# Editing a minibinder against a Caballeronia Fis family regulator

A helical phenylalanine stands out at this site, offering its ring to a stretch of the binder's first helix, with greasy side chains nearby and charged ones around the rim. It belongs to the target, a Fis family transcriptional regulator from Caballeronia.

Target sequence: MSTTIPFGRSAQAAQKRLTKAQLLPIPRAVADELALLAHLSLEALRAGASDIAPAQQLAEVMLISAFLAEAGHGHFPEDALFDTDAMMARIFDGGQRSGRWCVDLEEFDQLAAMVSLYDYQLRRATLGALTDASVRFERFKSGEPYRSLQRRRA

Starting minibinder, 70 residues: MPPFEAQMILIMVKQENNGDVEAVAKKVKKVVETMIKKSGDDSDAKVLISQLPKVFDEEMEKKTLEEILK

The two are predicted to dock like this:
Amino acid sequence: MSTTIPFGRSAQAAQKRLTKAQLLPIPRAVADELALLAHLSLEALRAGASDIAPAQQLAEVMLISAFLAEAGHGHFPEDALFDTDAMMARIFDGGQRSGRWCVDLEEFDQLAAMVSLYDYQLRRATLGALTDASVRFERFKSGEPYRSLQRRRA
Amino acid sequence: MPPFEAQMILIMVKQENNGDVEAVAKKVKKVVETMIKKSGDDSDAKVLISQLPKVFDEEMEKKTLEEILK
Repeated sequence: MSTTIPFGRSAQAAQKRLTKAQLLPIPRAVADELALLAHLSLEALRAGASDIAPAQQLAEVMLISAFLAEAGHGHFPEDALFDTDAMMARIFDGGQRSGRWCVDLEEFDQLAAMVSLYDYQLRRATLGALTDASVRFERFKSGEPYRSLQRRRA
Repeated sequence: MPPFEAQMILIMVKQENNGDVEAVAKKVKKVVETMIKKSGDDSDAKVLISQLPKVFDEEMEKKTLEEILK
């Protein structure tokens, strides 16, 4: 038996980001489904959603897109990210108070640009890049600090 | 942390626990503890706590604060 299967210890966890499978493109069907969900979520906000789910989806898209851009896949300008952050806060707050999650025309155009960037990133990023962005998102949800949305070092 | 990110976390915790007040309060306490441990200060935790009234109703906010202060 000449085949060697590497067995990673926890110090070897970074090595899985270097596997050849991780360098492959995101499967087209998966990328198409993720992009479609983002586009549909934006249309739901345009129409006025009766629950948080579309807004929550786009907030996740914003963070994943920012992580992908930080990794070198596309560009999410820092000013656009700050503007989108403020917009999400208004949509979330308004929806929680009124039961309607919605956007106006200017907000729609800004989020449409973000969804277009995300769609482009999914078509060009590797599976490994998306996996890494997803792991960073899960860490964020658990309370680990995330600094890529913050321009400054104090 | 941006206030939007704090709200996002609180909404997800509420959804993940089906709105159960005790479960949400305990989970948010764990998130606060992780924020302080990993960042070495309480600045993110303060932002998260400041967003409780925007995302949680009065009962959930009150129970969450009680749990954090235990």

That ring is target Phe140. Binder helix 1 lies against it and target Phe92, while helix 2 runs along target Ser142 to Pro145. All structures and binding outcomes here are computational estimates, and none has been measured.

## Trial 1: Met8 to Phe

As far as predicted binding goes, Met8 to Phe is strongly beneficial. On binder helix 1, Met8 sits among target Ala59, Glu60, Leu63, Phe92, Phe137 and Phe140. The ring keeps those neighbours and adds target Gln56, which also gains a hydrogen bond with binder Gln15. A broad, rigid side chain probably fills this largely hydrophobic pocket better. The variant becomes the working design, the base for further edits.

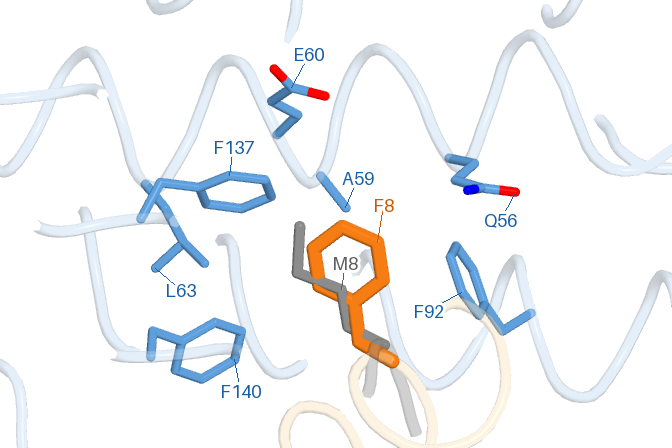
Met8 to Phe, with the old side chain gray, the new one orange and target residues, including Leu63, Phe92, Phe137 and Phe140, blue. The close-ups each come from a single predicted structure, whose polar contacts are dashed; the text goes by what most predictions agree on, which may be fewer bonds.

## Trial 2: Met12 to Glu

The binder is modified through Met12 to Glu, and its predicted affinity falls sharply. Met12, a turn along from Phe8, rests against target Phe137, Phe140 and Lys141. With glutamate, the binder cannot be placed reliably. Losing hydrophobic cover for those rings may cost more than this version of the interface can afford.

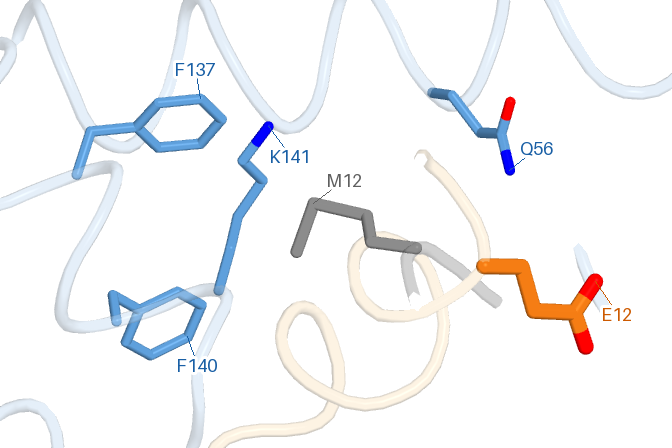
Met12 to Glu beside target Gln56, Phe137, Phe140 and Lys141.

## Trial 3: Phe8 to Leu

The Phe8 to Leu variant should bind much less tightly than the working design. Leucine still meets target Ala59, Phe92 and Phe140 but no longer reaches Gln56, Glu60, Leu63 or Phe137. Being greasy is apparently not enough in a pocket this wide, so Phe8 stays.

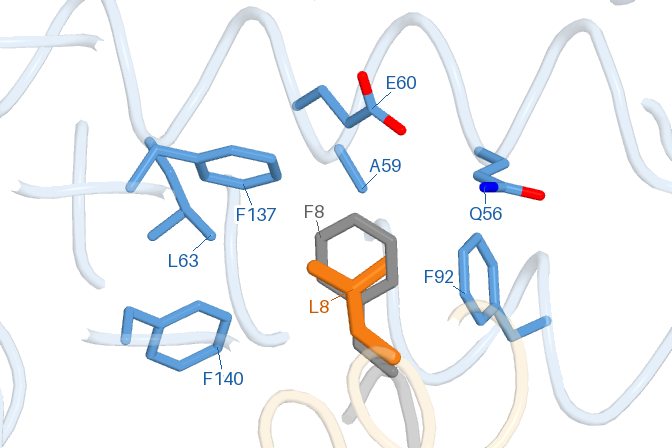
Phe8 to Leu among target Ala59, Leu63, Phe92, Phe137 and Phe140.

## Trial 4: Ser39 to Glu

The complex bearing Ser39 to Glu is predicted to be tighter than with the working design. Serine at this spot on binder helix 2 has no consistent partner, whereas glutamate forms a salt bridge with target Arg151. Extra length and a complementary charge plausibly extend the interface at its edge. Glu39 is carried forward.

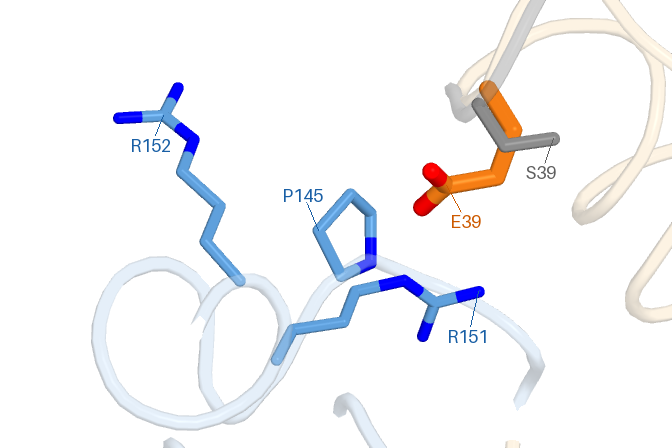
Ser39 to Glu near target Pro145, Arg151 and Arg152.

## Trial 5: Met12 to Glu

For predicted binding, Met12 to Glu is again very detrimental, now with Glu39 present. The methionine that lies against target Phe137, Phe140 and Lys141 is gone, and no dependable arrangement emerges. The gain on helix 2 does not appear to compensate.

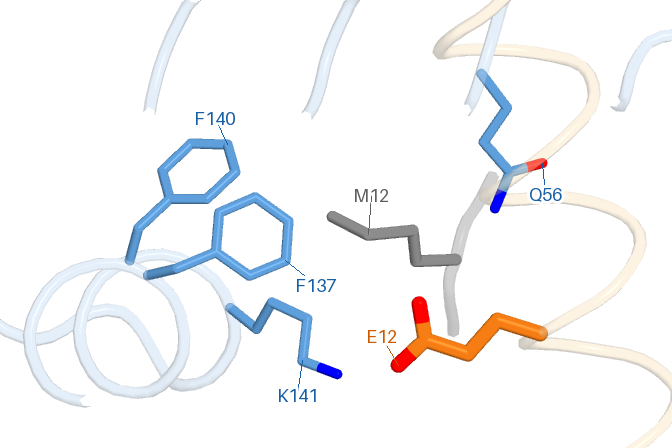
Met12 to Glu, laid onto the earlier design's pose, with target Phe137, Phe140 and Lys141.

## Trial 6: Glu5 to Met, Met12 to Glu, Ala23 to Lys

With Glu5 to Met, Met12 to Glu and Ala23 to Lys, computed affinity drops steeply. In the working design, binder Glu5 touches target Phe140 and hydrogen bonds to Tyr146, though close to the like charge of Asp85. Binder Ala23, on helix 2, has no lasting target contact. The variant's placement is too uncertain to apportion blame, although Glu12 is a reasonable suspect. None of the edits is kept.

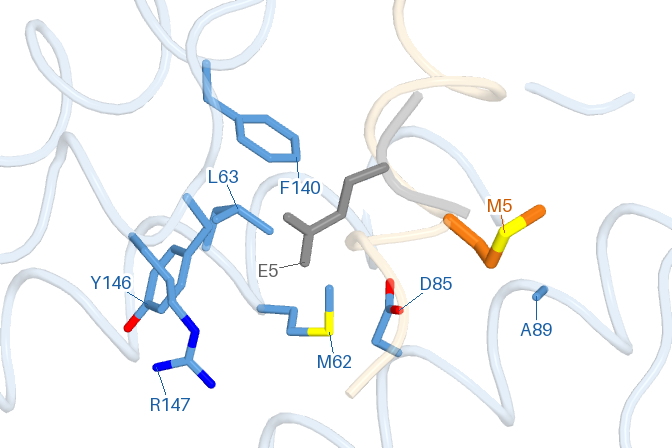
Glu5 to Met with target Met62, Leu63, Asp85, Phe140 and Tyr146.

## Trial 7: Glu5 to Met, Gln7 to Arg, Met12 to Glu

The variant with Glu5 to Met, Gln7 to Arg and Met12 to Glu is expected to bind more tightly than the working design. Met5 removes the like charge beside target Asp85, makes a backbone hydrogen bond to it, and nestles among target Met62, Leu63, Leu81, Phe140 and Tyr146. Where Gln7 only grazes target Phe92 and Gln96, Arg7 lies on target Ala89 and forms a salt bridge with Asp93. Binder Glu12 now hydrogen bonds to target Gln56 and pairs with Lys141.

This differs from trial 6 only at positions 7 and 23, suggesting that Arg7 helps the interface accommodate Glu12, though omitting Lys23 could also matter. All three edits enter the working design.

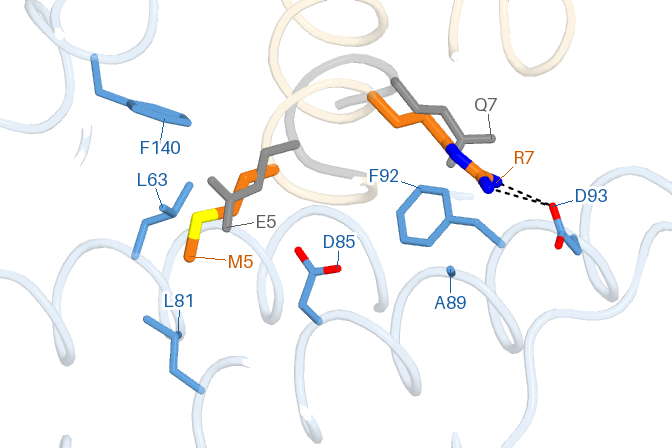
Glu5 to Met and Gln7 to Arg with target Leu63, Leu81, Asp85, Ala89, Asp93 and Phe140.

## Trial 8: Phe4 to Met

The modelled complex bearing Phe4 to Met is likely far looser. Near the start of helix 1, Phe4 fits against target Ala59, Asp85, Met88, Ala89 and Phe92. With methionine there is no trustworthy binding geometry, perhaps because a flexible chain cannot replace the ring as an anchor. Phe4 stays.

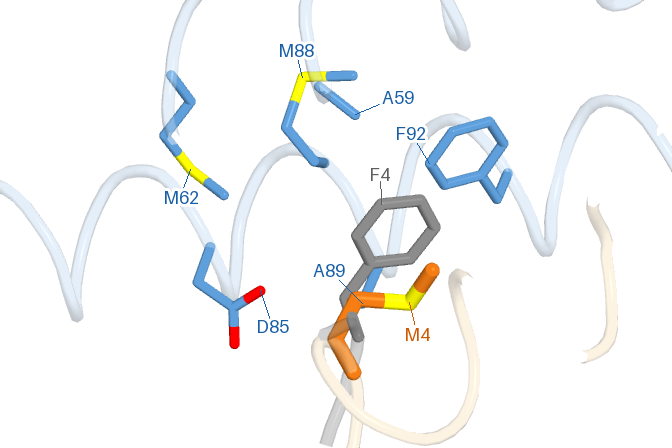
Phe4 to Met among target Ala59, Asp85, Met88, Ala89 and Phe92.

## Trial 9: Phe8 to Lys

In terms of predicted binding, Phe8 to Lys is detrimental. The ring currently contacts target Ala59, Glu60, Leu63, Phe137 and Lys141, of which lysine retains only Leu63. No salt bridge to target Glu60 appears, so the edit seems to give up packing without an electrostatic return. It is dropped.

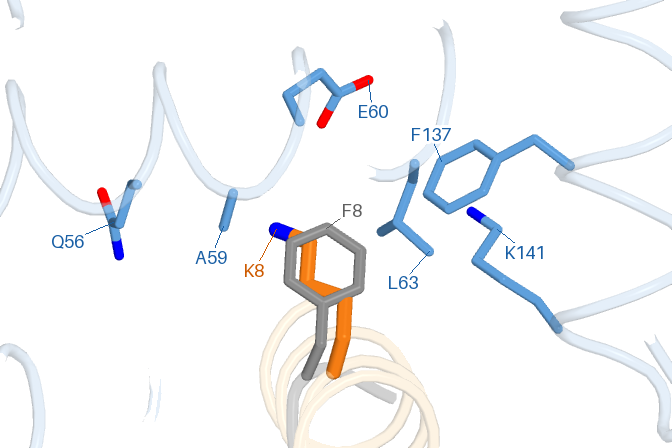
Phe8 to Lys with target Ala59, Glu60, Leu63, Phe137 and Lys141.

## Trial 10: Phe4 to Arg, Ile11 to Val, Lys27 to Phe

The binder takes Phe4 to Arg, Ile11 to Val and Lys27 to Phe, and its predicted affinity falls a long way. Arg4 forms a salt bridge with target Asp85 but abandons Ala59, Met88 and Phe92. The binder shifts, and its Phe8 loses target Glu60 and Leu63. Val11 keeps isoleucine's partners, target Ile52 and Phe92, while position 27 on helix 2 remains marginal. Losing the Phe4 ring is the likeliest cause, though it is not isolated here. The set is discarded.

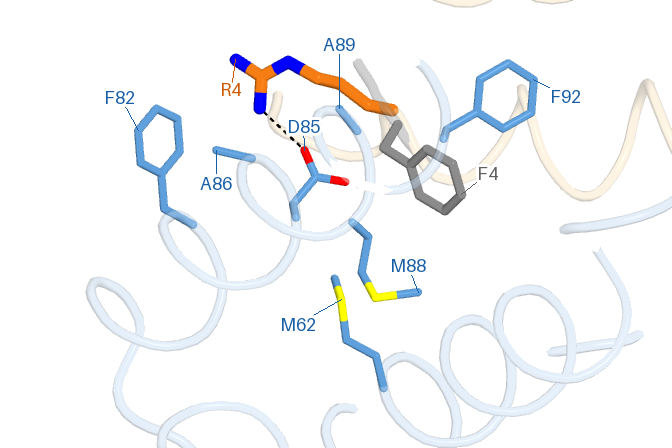
Phe4 to Arg beside target Asp85, Met88, Ala89 and Phe92.

## Trial 11: Met5 to Leu

The Met5 to Leu variant is expected to bind about as well as the working design. Leucine gives up target Met62 and Leu81 but holds Leu63, Phe140, Tyr146 and the backbone hydrogen bond to Asp85. Binder Phe4 picks up target Met62, which may offset the loss. Met5 remains.

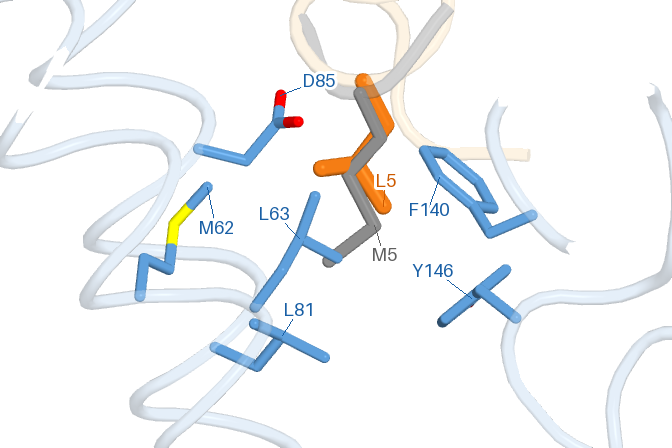
Met5 to Leu among target Met62, Leu63, Leu81, Phe140 and Tyr146.

## Trial 12: Pro2 to Arg

The complex with Pro2 to Arg is predicted to be much looser. Pro2, in the loop before helix 1, leans on target Phe82 and Asp85. Arginine could in principle pair with that aspartate, yet the variant finds no convincing placement. Proline's compact, rigid ring may help seat the start of the helix, and it stays.

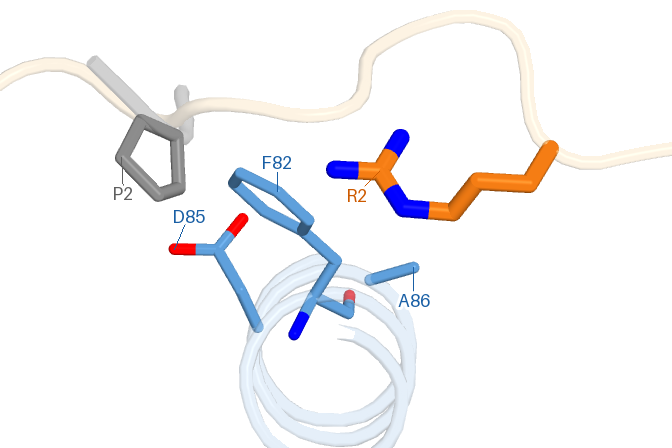
Pro2 to Arg, laid onto the earlier design's pose, near target Phe82, Asp85 and Ala86.

## Trial 13: Pro2 to Phe, Met5 to Leu, Val31 to Ile

As far as computed binding goes, combining Pro2 to Phe, Met5 to Leu and Val31 to Ile is very detrimental. Phe2 keeps proline's partners and adds target Leu81, which position 5 gives up. Ile31 on helix 2 meets target Ser142 just as valine does. Meanwhile, binder Phe8 loses target Glu60 and Leu63. Since Leu5 alone is neutral, suspicion falls on replacing proline, but Ile31 or the combination could be responsible. None is kept.

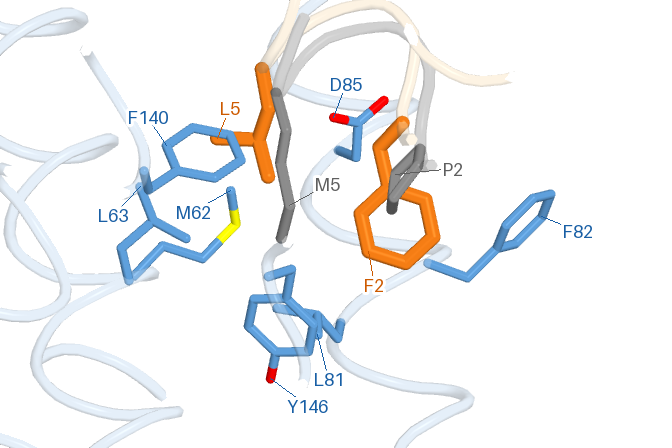
Met5 to Leu and Pro2 to Phe with target Leu63, Leu81, Phe82, Asp85 and Phe140.

## Trial 14: Glu39 to Val

With Glu39 to Val, the binder's predicted affinity falls sharply. In the current working design, Glu39 rests on target Pro145 and no longer shows its salt bridge to Arg151. Valine leaves the binding mode unresolved. That modest contact does not explain so large a loss, though the missing charge or valine's poorer fit in helices may contribute. Glu39 stays.

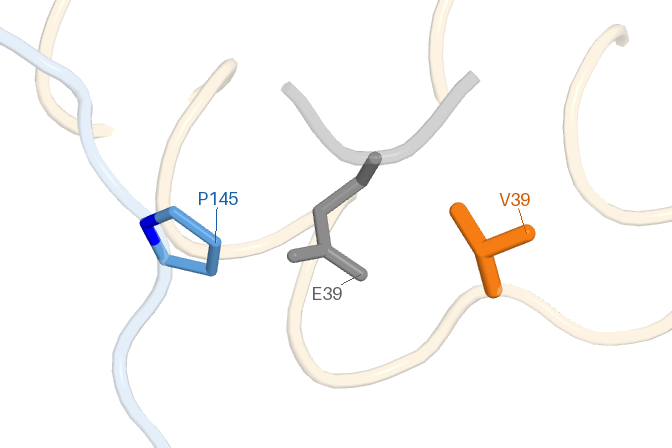
Glu39 to Val, laid onto the earlier design's pose, beside target Pro145.

## Trial 15: Lys27 to Glu

The Lys27 to Glu variant is predicted to bind about as well as the working design. Lys27 only brushes target Ser142, and glutamate has no persistent partner. The position seems too peripheral for charge reversal to matter, and the edit is not adopted.

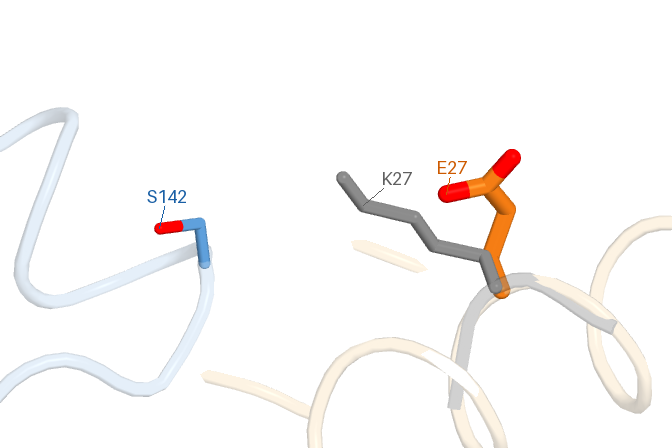
Lys27 to Glu near target Ser142.

## Trial 16: Met5 to Glu, Glu12 to Met, Glu61 to Leu

The modelled complex bearing Met5 to Glu, Glu12 to Met and Glu61 to Leu is likely about as tight as before. Glu5 regains its hydrogen bond to target Tyr146 and its awkward proximity to Asp85. Met12 trades polar bonds for packing against target Phe137, Phe140 and Lys141. Position 61, on binder helix 4, makes no regular contact either way.

Restoring both original residues while keeping Arg7 costs little, which again points to the arginine as a source of the gain in trial 7. The working design is unchanged.

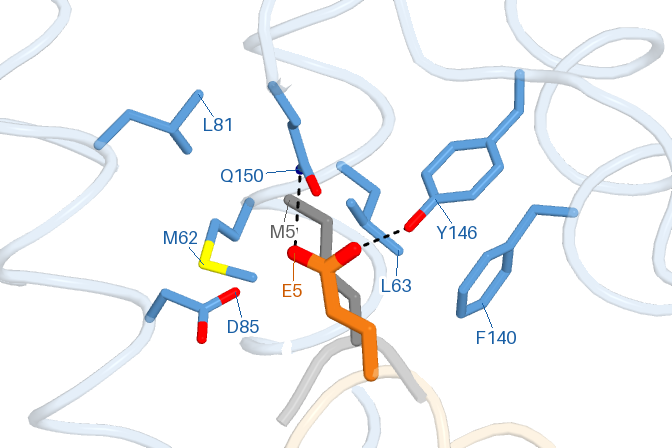
Met5 to Glu with target Leu63, Asp85, Phe140 and Tyr146.

## Trial 17: Met5 to Val

For predicted binding, Met5 to Val is strongly detrimental. Valine keeps target Leu63, Phe140 and Tyr146 but misses Met62 and Leu81. Leucine has the same partners without the penalty, so these contacts alone do not explain the result. Valine's shorter reach and branching next to the helix backbone may be the trouble. The edit is dropped.

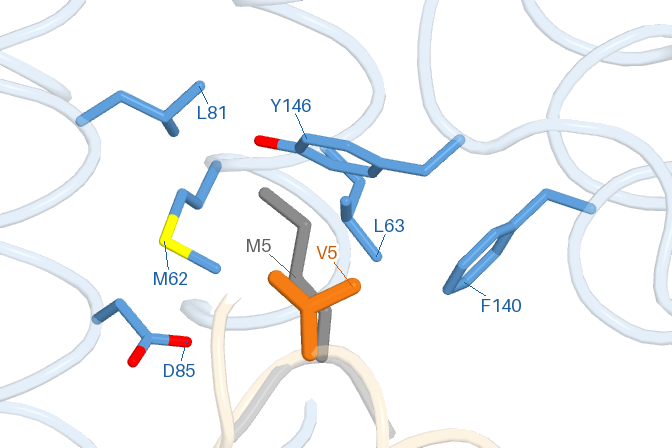
Met5 to Val among target Met62, Leu63, Leu81, Phe140 and Tyr146.

## Trial 18: Met5 to Phe

The binder is modified through Met5 to Phe, and its computed affinity falls. The ring keeps all of methionine's partners, while binder Ile9 loses its contact with target Lys141. So little changes that the cause is unclear, but a stiff, bulky ring may fit this pocket less comfortably. Met5 stays.

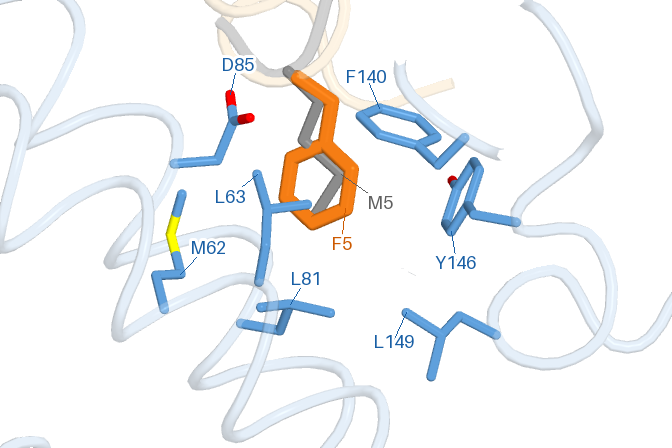
Met5 to Phe with target Met62, Leu63, Leu81, Phe140 and Tyr146.

## Trial 19: Met5 to Ser

The Met5 to Ser variant is expected to bind far less tightly than the working design. Methionine spans the pocket from target Leu81 to Phe140, whereas the serine variant has no reliable docked position. Serine is probably too short to supply either that packing or glutamate's hydrogen bond to target Tyr146. It is not kept.

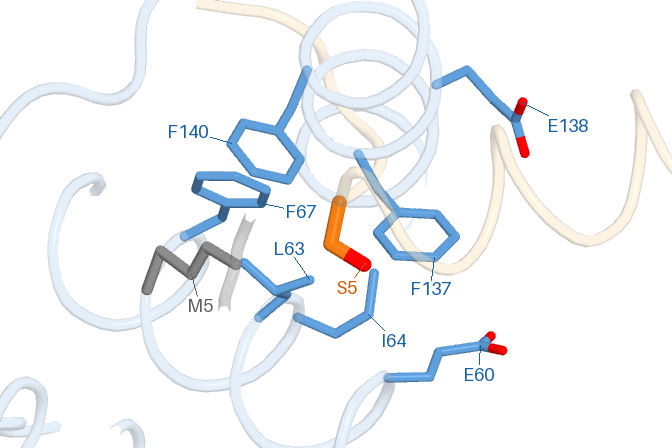
Met5 to Ser, laid onto the earlier design's pose, with target Leu63, Phe67, Phe137 and Phe140.

## What this target wants from a binder

The best design overall comes from trial 7 and carries Glu5 to Met, Gln7 to Arg, Met8 to Phe, Met12 to Glu and Ser39 to Glu. It is predicted to bind far better than the start, with a confidently modelled interface.

Final sequence: MPPFMARFILIEVKQENNGDVEAVAKKVKKVVETMIKKEGDDSDAKVLISQLPKVFDEEMEKKTLEEILK

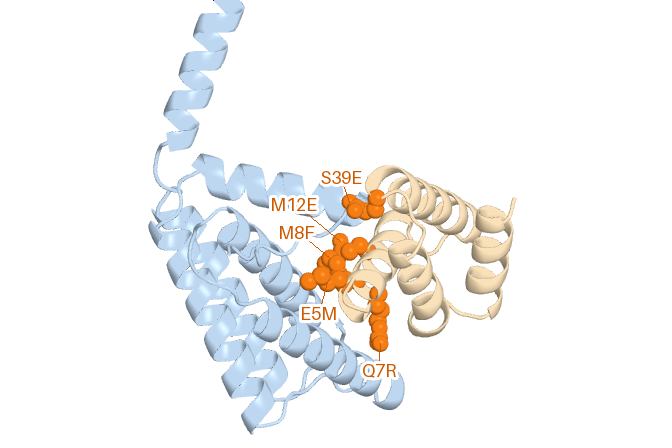
The whole final complex, with the target pale blue, the binder pale orange and side chains that differ from the start as orange spheres.

The predictions favor a first helix anchored by Phe4, against target Met88 and Phe92, and Phe8, against target Leu63 and Phe137. Binder position 5 suits methionine or leucine, with glutamate tolerated alongside Met12. Position 12 accepts methionine, while glutamate there fares well only in designs that also carry Arg7.

Around that core, the predictions favor Pro2 against target Phe82, probably Arg7 facing target Asp93, and glutamate at binder position 39, near target Pro145 and Arg151. They argue against replacing either anchor ring or Pro2, putting valine at 39, and placing a short or aromatic side chain at 5.